Side-chain swaps in a minibinder against an Achromobacter LprI domain protein

The target was the lysozyme inhibitor LprI N-terminal domain-containing protein from Achromobacter.

Target sequence: MAAKHRRPLAIFLIMTACAAGLAHADEDCVASIDGQSAAIKRAQDVQRTREAANDLQLTRELCQGRLDLLDARFALSDDFEACRRKGTAFPEKVVRELTRASEELADSKAAWVRTCGRYMKD

Starting binder sequence: SRREQRRLVREADRLYEAQAARTPPSRDPERDLRRAVRYAELFVDLFREGGGDPATLREALERFVRRLARRYPRAFRAHGVSPADLAAFVLA

Here is the predicted structure of the unmutated complex.
């Protein structure tokens, strides 16, 4: 009974923290987006190396790696948009790069479905 | 064959559930809800590419989203979103 009424209080605390910590909220968003971007770049390099080591022939494991990257790229795009809606300012270069990356996601998903969707887990 | 396409669609569903298991719930229910939407969208794409029967898509998607709701219970609860609501949203 008491636990199900905590949502209004939790929402109030979140809003209070946002108002009192706008600098912290901006810093948290910027750090999160930068961290996710860096992690994705590292994972992309690892995935490219793995695929090259297999003569660019896809396997279930390589397709899983591509899906993990696709998931992370969508999460970055969604988090970036959410941060901007909340008022976080990003350098114009970062906005251009992430907008371009986001515009590629629908095509990347479609490509993954066509090339990897047939792989099945036994 | 059509039987093999149906099997591929079912294995794609299992691949998605395994992918969701690899991405645990976060502290942010809104972020988790956005992730659930992305998984539901990908399920639809795989269902269609695998030759799934369009007449069964809504029911199949609702079953899949019920599994997402078990994975991200706070996201669905915090936003008052049922699995049927999310499935309808994705298919709109």
């Amino acid at each position: 009974m008491a636990a199900k009424h905590r949502r209004p209080l939790a929402i109030f605390l979140i809003m209070t923290a946002c108002a009192a910590g706008l600098a912290h909220a901006d810093e948290d968003c910027v750090a999160s987006i930068d961290g996710q971007s860096a992690a994705i770049k590292r994972a992309q390099d690892v995935q490219r190396t793995r695929e090259a080591a297999n003569d660019l022939q896809l396997t279930r494991e390589l397709c899983q790696g591509r899906l993990d990257l696709l998931d992370a790229r969508f999460a970055l795009s969604d988090d970036f948009e959410a941060c901007r809606r909340k008022g976080t300012a990003f350098p114009e270069k970062v906005v251009r790069e992430l907008t371009r990356a986001s515009e590629e996601l629908a095509d990347s998903k479609a490509a993954w479905v066509r090339t990897c969707g047939r792989y099945m887990k036994d | 064959s059509r039987r093999e396409q149906r099997r591929l669609v079912r294995e794609a569903d299992r691949l998605y559930e395994a992918q969701a298991a690899r991405t645990p719930p976060s502290r942010d229910p809104e972020r988790d809800l956005r992730r659930a939407v992305r998984y539901a969208e990908l399920f639809v794409d795989l269902f269609r590419e695998g030759g799934g029967d369009p007449a069964t898509l809504r029911e199949a998607l609702e079953r899949f989203v019920r599994r997402l709701a078990r994975r991200y219970p706070r996201a669905f609860r915090a936003h008052g979103v049922s699995p049927a609501d999310l499935a309808a949203f994705v298919l709109a």

Every structure described here, and every gain, loss or lack of change in binding, was computed rather than measured.

(1) The first variant carried p.Gln19Leu in helix 1 of the binder, where Gln19 had hydrogen-bonded to target Gln64 and Asp68 and rested against Leu67. Relative to the starting design, the swap sharply reduced predicted binding. No reliable bound arrangement emerged. Leucine cannot form the amide's hydrogen bonds, which may have mattered in this starting background.

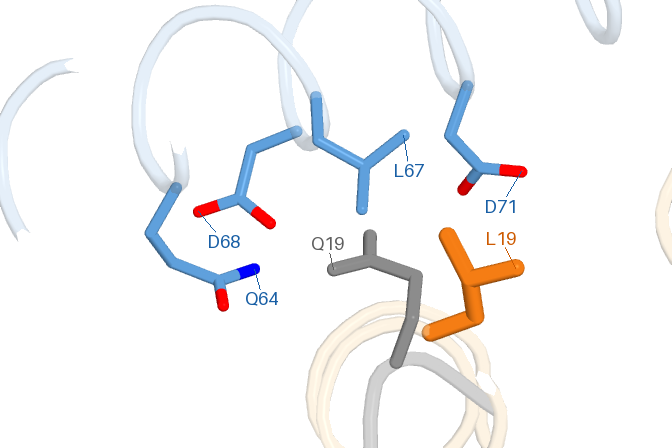
The p.Gln19Leu variant laid onto the earlier design's pose, with the old side chain in gray, the new one in orange, and target Gln64, Leu67, Asp68 and Asp71 in blue. In every panel, a dashed line is a polar contact in that particular model; some don't hold up in repeat predictions, and the text doesn't count them.

(2) The swap p.Glu49Asp shortened a helix 2 side chain that had lain against target Val113. The computed verdict was a loss, and the starting design was retained. The variant could not be placed on the target with confidence. Shorter reach was a possible cause, although no contacts were available to support this.

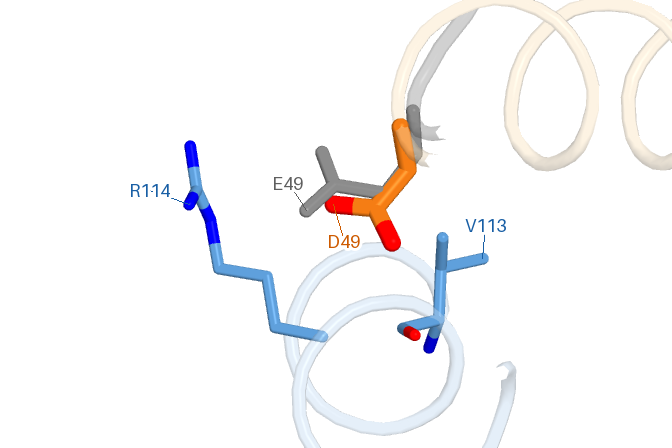
The p.Glu49Asp swap beside target Val113 and Arg114.

(3) In helix 1, p.Arg7Phe replaced an arginine that had no lasting contact with the target. In the prediction, this variant looked like a large step backward, and it was dropped. Its position on the target was uncertain, and the contacts offered no explanation for the loss.

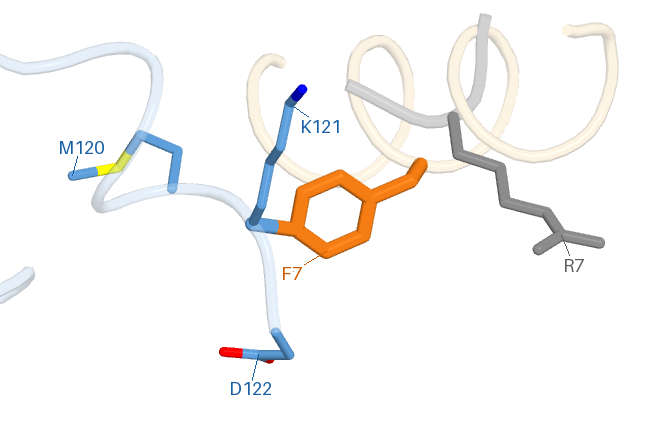
The p.Arg7Phe swap, with target Met120, Lys121 and Asp122.

(4) The swap p.Thr23Arg fell in the loop after helix 1, where threonine had only grazed target Asp71. Modeling suggested that the binder gained affinity, and this variant became the best design so far. Binder Arg23 lay against target Asp71, formed a salt bridge with it, and hydrogen-bonded to the backbone of Asp68. The long, positively charged side chain probably reached an acidic patch that threonine was too short to engage.

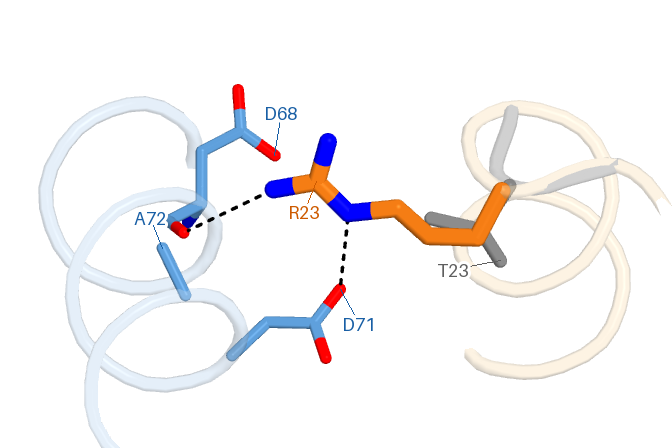
The p.Thr23Arg swap, with the old binder laid onto the new pose, near target Asp68, Asp71 and Ala72.

(5) In helix 2, p.Arg38Trp removed an arginine that had leaned on target Phe74 and formed a salt bridge with Asp78. Its predicted effect, relative to the best design so far, was to improve binding, and it was carried forward. Binder Trp38 nestled against target Leu70, Phe74, Leu105 and Lys109, with a backbone hydrogen bond to Lys109. The binder shifted, bringing its Arg31 onto target Asp78 and Ala82, while its Gln19 lost hydrogen bonds to target Gln64 and Asp71. Covering a largely nonpolar patch with the broad indole ring apparently outweighed the lost polar contacts.

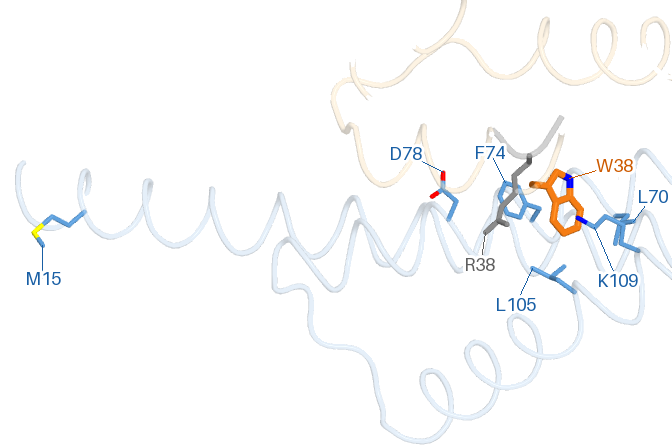
The p.Arg38Trp swap among target Leu70, Phe74, Asp78, Leu105 and Lys109.

(6) The next variant combined p.Gln19Leu/p.Glu49Asp. By this stage, binder Gln19 rested on target Leu67 and Asp71, and binder Glu49 on target Val113 and Arg114. The predicted verdict was a large gain, and both swaps were kept. Leu19 still touched target Leu67, and Asp49 target Val113. The binder moved again, gaining hydrogen bonds from its Ala18 backbone to target Gln64 and from its Tyr39 to target Asp71. Each swap had been unfavorable alone in the starting design, but Gln19 had since lost its hydrogen bonds, so leucine may now have cost little and suited its nonpolar neighbor. Neither swap could be credited separately.

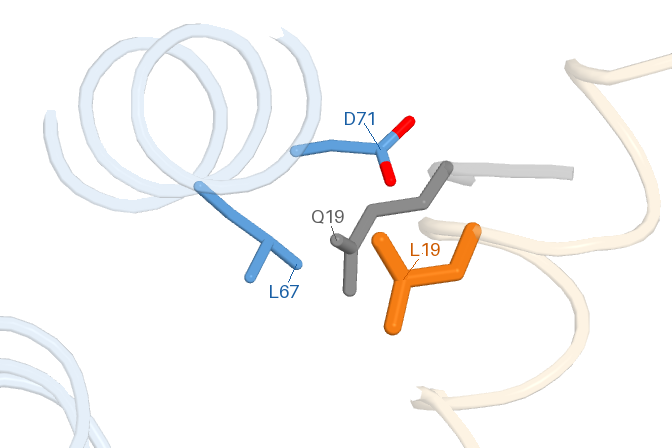
The p.Gln19Leu swap, with the old binder laid onto the new pose, beside target Leu67 and Asp71.

(7) The swap p.Trp38Val put a small, branched side chain in place of the ring that lay on target Leu70, Phe74 and Lys109. The modeled variant looked like a major setback, so tryptophan stayed. No dependable complex was obtained. Valine is also nonpolar, which suggested that this position needed size and reach as well as hydrophobicity.

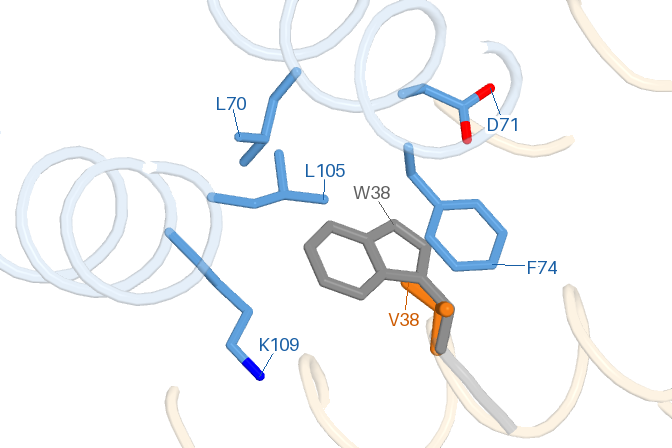
The p.Trp38Val variant laid onto the earlier design's pose, with target Leu70, Asp71, Phe74, Leu105 and Lys109.

(8) In helix 2, p.Glu30Arg reversed the charge of a residue that had only brushed target Ile14 and Ala17. Modeling indicated that the binder lost a great deal of affinity, and the swap was discarded. Binder Arg30 pressed against target Arg85, placing positive charges together. The binder shifted and lost the hydrogen bonds made by its Ala18 and Tyr39. Repulsion plausibly disturbed the fit well beyond the swapped position.

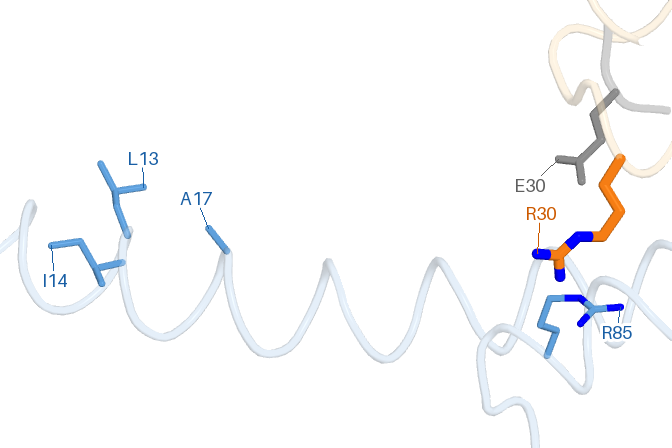
The p.Glu30Arg swap, with target Leu13, Ile14, Ala17 and Arg85.

(9) The swap p.Phe89Tyr added a hydroxyl to a helix 5 ring that had touched target Ala10. It did essentially nothing to predicted binding and was not adopted. Binder Tyr89 made no persistent contact with the target, suggesting that the original contact, outside the main site, had contributed little.

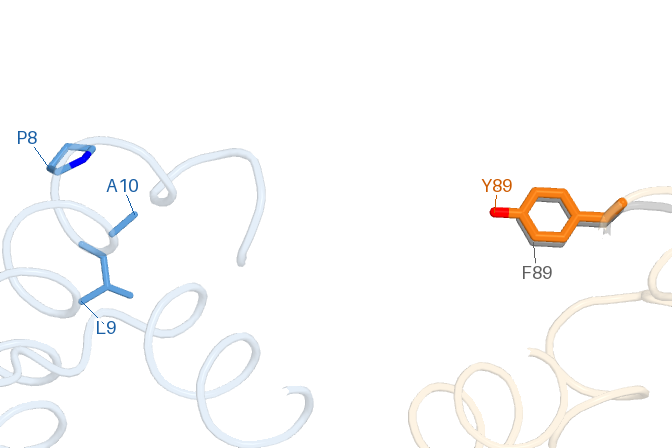
The p.Phe89Tyr swap, with target Pro8, Leu9 and Ala10.

(10) With p.Glu30Val, the binder glutamate that skimmed target Ile14 and Ala17 became small and uncharged. The computed verdict was neutral, and glutamate remained. Valine formed no stable contact with the target. The negative charge thus seemed dispensable, and the loss in variant 8 more likely came from introducing arginine than from removing glutamate.

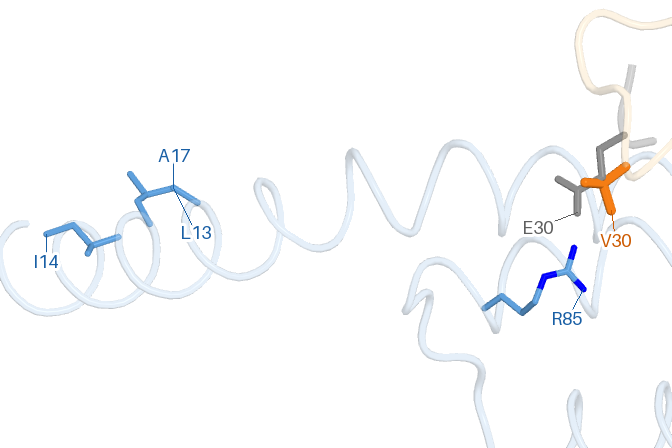
The p.Glu30Val swap, with target Leu13, Ile14, Ala17 and Arg85.

(11) In helix 1, p.Arg22Lys replaced an arginine that had rested on target Gln64 and formed a salt bridge with Asp68. In the model, this looked like a substantial step backward, and arginine was retained. Lys22 preserved the salt bridge but not the contact with target Gln64. The binder repositioned, losing the Ala18 backbone hydrogen bond and the packing of its Arg34 and Tyr39 against target Asp78 and Asp71, respectively. In this background, arginine's larger, flat tip may have steadied the complex in a way that charge alone could not.

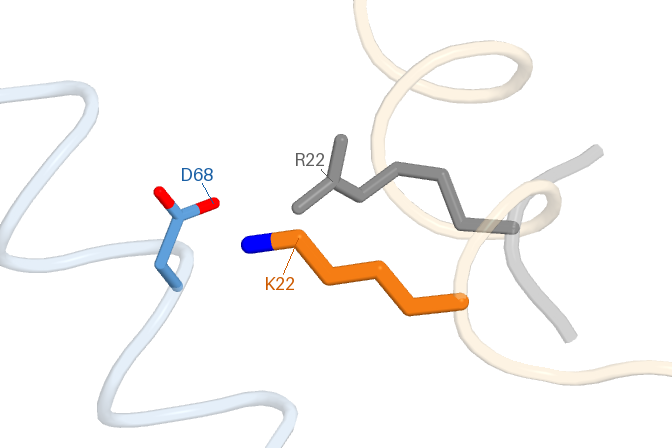
The p.Arg22Lys swap, with the old binder laid onto the new pose, beside target Asp68.

(12) The swap p.Glu11Leu changed a helix 1 residue that had lain against target Lys121. Modeling suggested that the binder gained affinity, and the variant became the best design so far. Binder Leu11 settled against target Met120, as did binder Ala18, while binder Asp49 gained a salt bridge with target Lys121. Leucine probably gave the methionine a suitable nonpolar partner, and the lysine found an acidic one elsewhere.

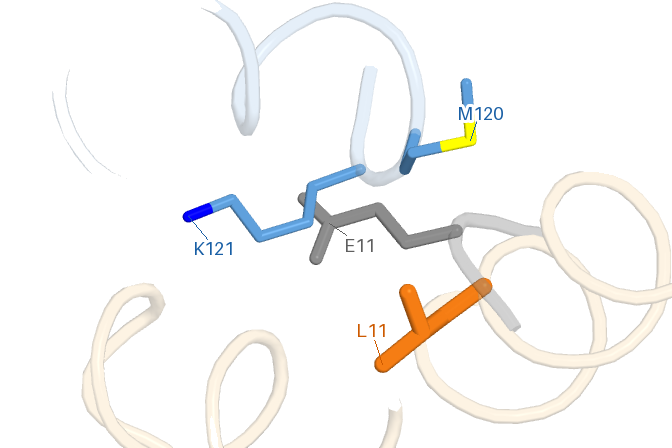
The p.Glu11Leu swap beside target Met120 and Lys121.

(13) The variant p.Arg35His/p.Asp49Ala altered helix 2. Binder Arg35 had formed a salt bridge with target Asp71, and binder Asp49 had touched target Val113 and paired with Lys121. Together, the swaps left predicted binding essentially unchanged, and neither was kept. His35 lay against target Phe74 and Ala75, Ala49 scarcely reached its former partners, and binder Trp38 lost contact with target Leu105. Packing by the histidine ring may have offset the missing salt bridges, although the individual effects were not resolved.

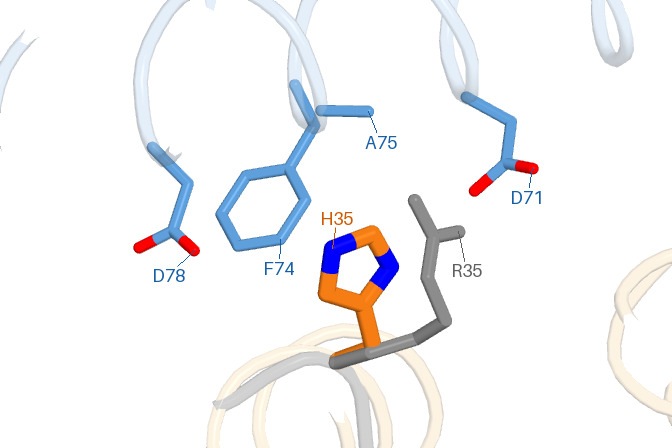
The p.Arg35His swap, with target Asp71, Phe74, Ala75 and Asp78.

(14) The combination p.Arg22Lys/p.Arg35Phe replaced binder Arg22, which had contacted target Gln64 and Asp68, and binder Arg35, which had paired with target Asp71. The predicted verdict was neutral, and the best design so far stood. Lys22 held the salt bridge to target Asp68, and Phe35 rested on target Phe74 and Ala75. Binder Glu41 gained a salt bridge with target Lys109, while Trp38 again parted from target Leu105. The heavy penalty seen with lysine in variant 11 did not recur. Either the new ring or the intervening addition of Leu11 might have compensated.

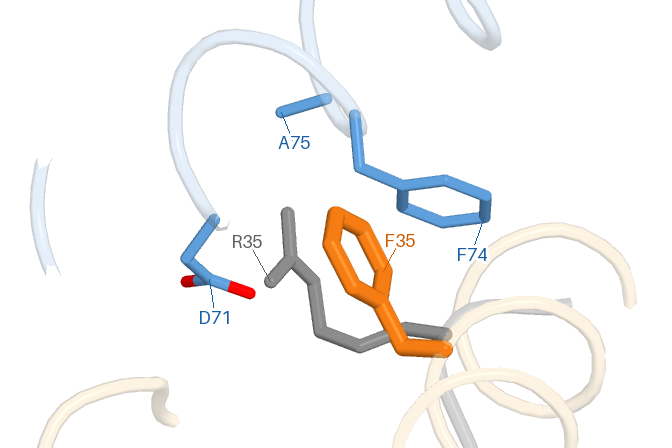
The p.Arg35Phe swap, with target Asp71, Phe74 and Ala75.

(15) The single swap p.Arg35Ile placed a branched aliphatic residue at the position that had paired with target Asp71. The variant looked far weaker in the prediction and was rejected. Ile35 made only glancing contact with target Phe74. Although helix 1 gained some contacts, its Leu11 and Ala18 came away from target Met120, and Ala18 lost its hydrogen bond to target Gln64. Isoleucine apparently gave up the salt bridge without supplying the packing that the histidine and phenylalanine rings had offered.

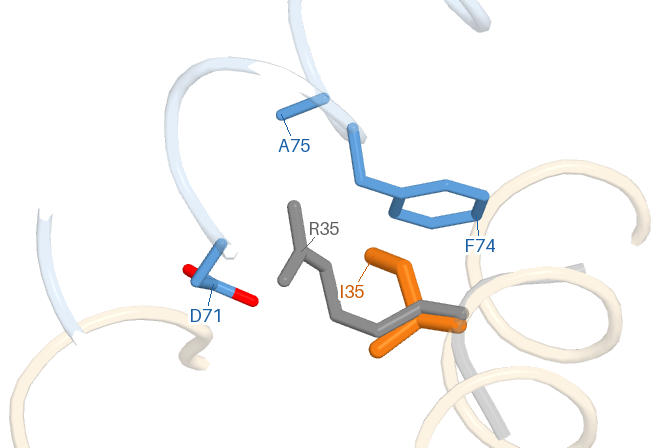
The p.Arg35Ile swap, with target Asp71, Phe74 and Ala75.

(16) In helix 2, p.Leu42Ile moved the branch point of a side chain that had sat against target Lys109 and Trp112. Modeling suggested that the binder retained its affinity, and leucine was left in place. Ile42 kept contact with target Lys109 but not Trp112. Binder Trp38 gained a hydrogen bond to target Asp71, and binder Glu41 a salt bridge with target Lys109, which may have balanced the lost packing.

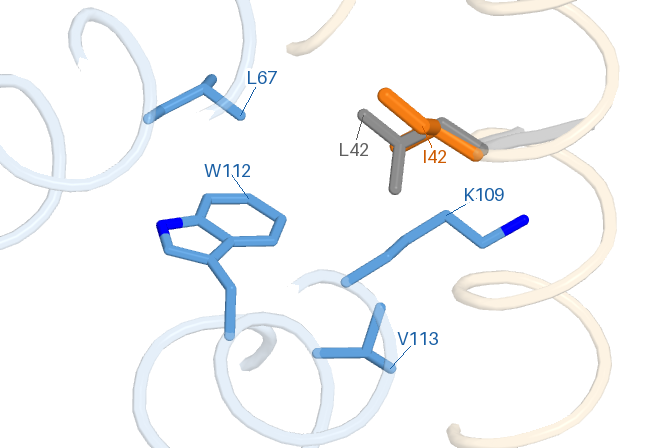
The p.Leu42Ile swap among target Leu67, Lys109, Trp112 and Val113.

The best design overall was variant 12, which carried p.Glu11Leu/p.Gln19Leu/p.Thr23Arg/p.Arg38Trp/p.Glu49Asp. It was predicted to bind far better than the starting design, and its interface was modeled with confidence.

Final binder sequence: SRREQRRLVRLADRLYEALAARRPPSRDPERDLRRAVWYAELFVDLFRDGGGDPATLREALERFVRRLARRYPRAFRAHGVSPADLAAFVLA

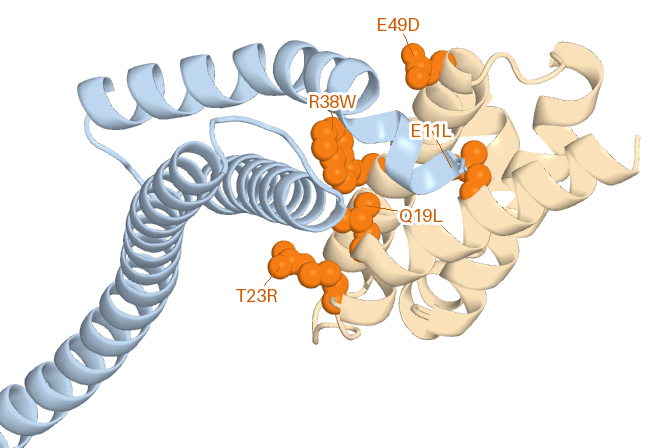
The whole final complex, with the target in pale blue, the binder in pale orange, and side chains that differ from the start as orange spheres.

Overall, the predictions favored nonpolar packing flanked by positive charge, presented by binder helices 1 and 2 and the loop between them. They favored a large aromatic residue at binder position 38, against target Leu70, Phe74, Leu105 and Lys109, and leucine at position 11, against target Met120. Binder Leu42 and Leu46 extended this surface over target Trp112. Binder Leu19 and Asp49 were favored only as a pair, once Arg23 and Trp38 were present. Arginines at binder positions 22, 23, 31, 34 and 35 met the acidic stripe of target Asp68, Asp71, Asp78 and Asp79, supported by a hydrogen bond from binder Tyr39. Rings at position 35 were tolerated alongside other swaps, without net gain.

The predictions argued against a small side chain at binder position 38, isoleucine at 35, phenylalanine at 7, and arginine at 30, next to target Arg85. They also favored keeping arginine at 22, where tolerance of lysine depended on the rest of the binder.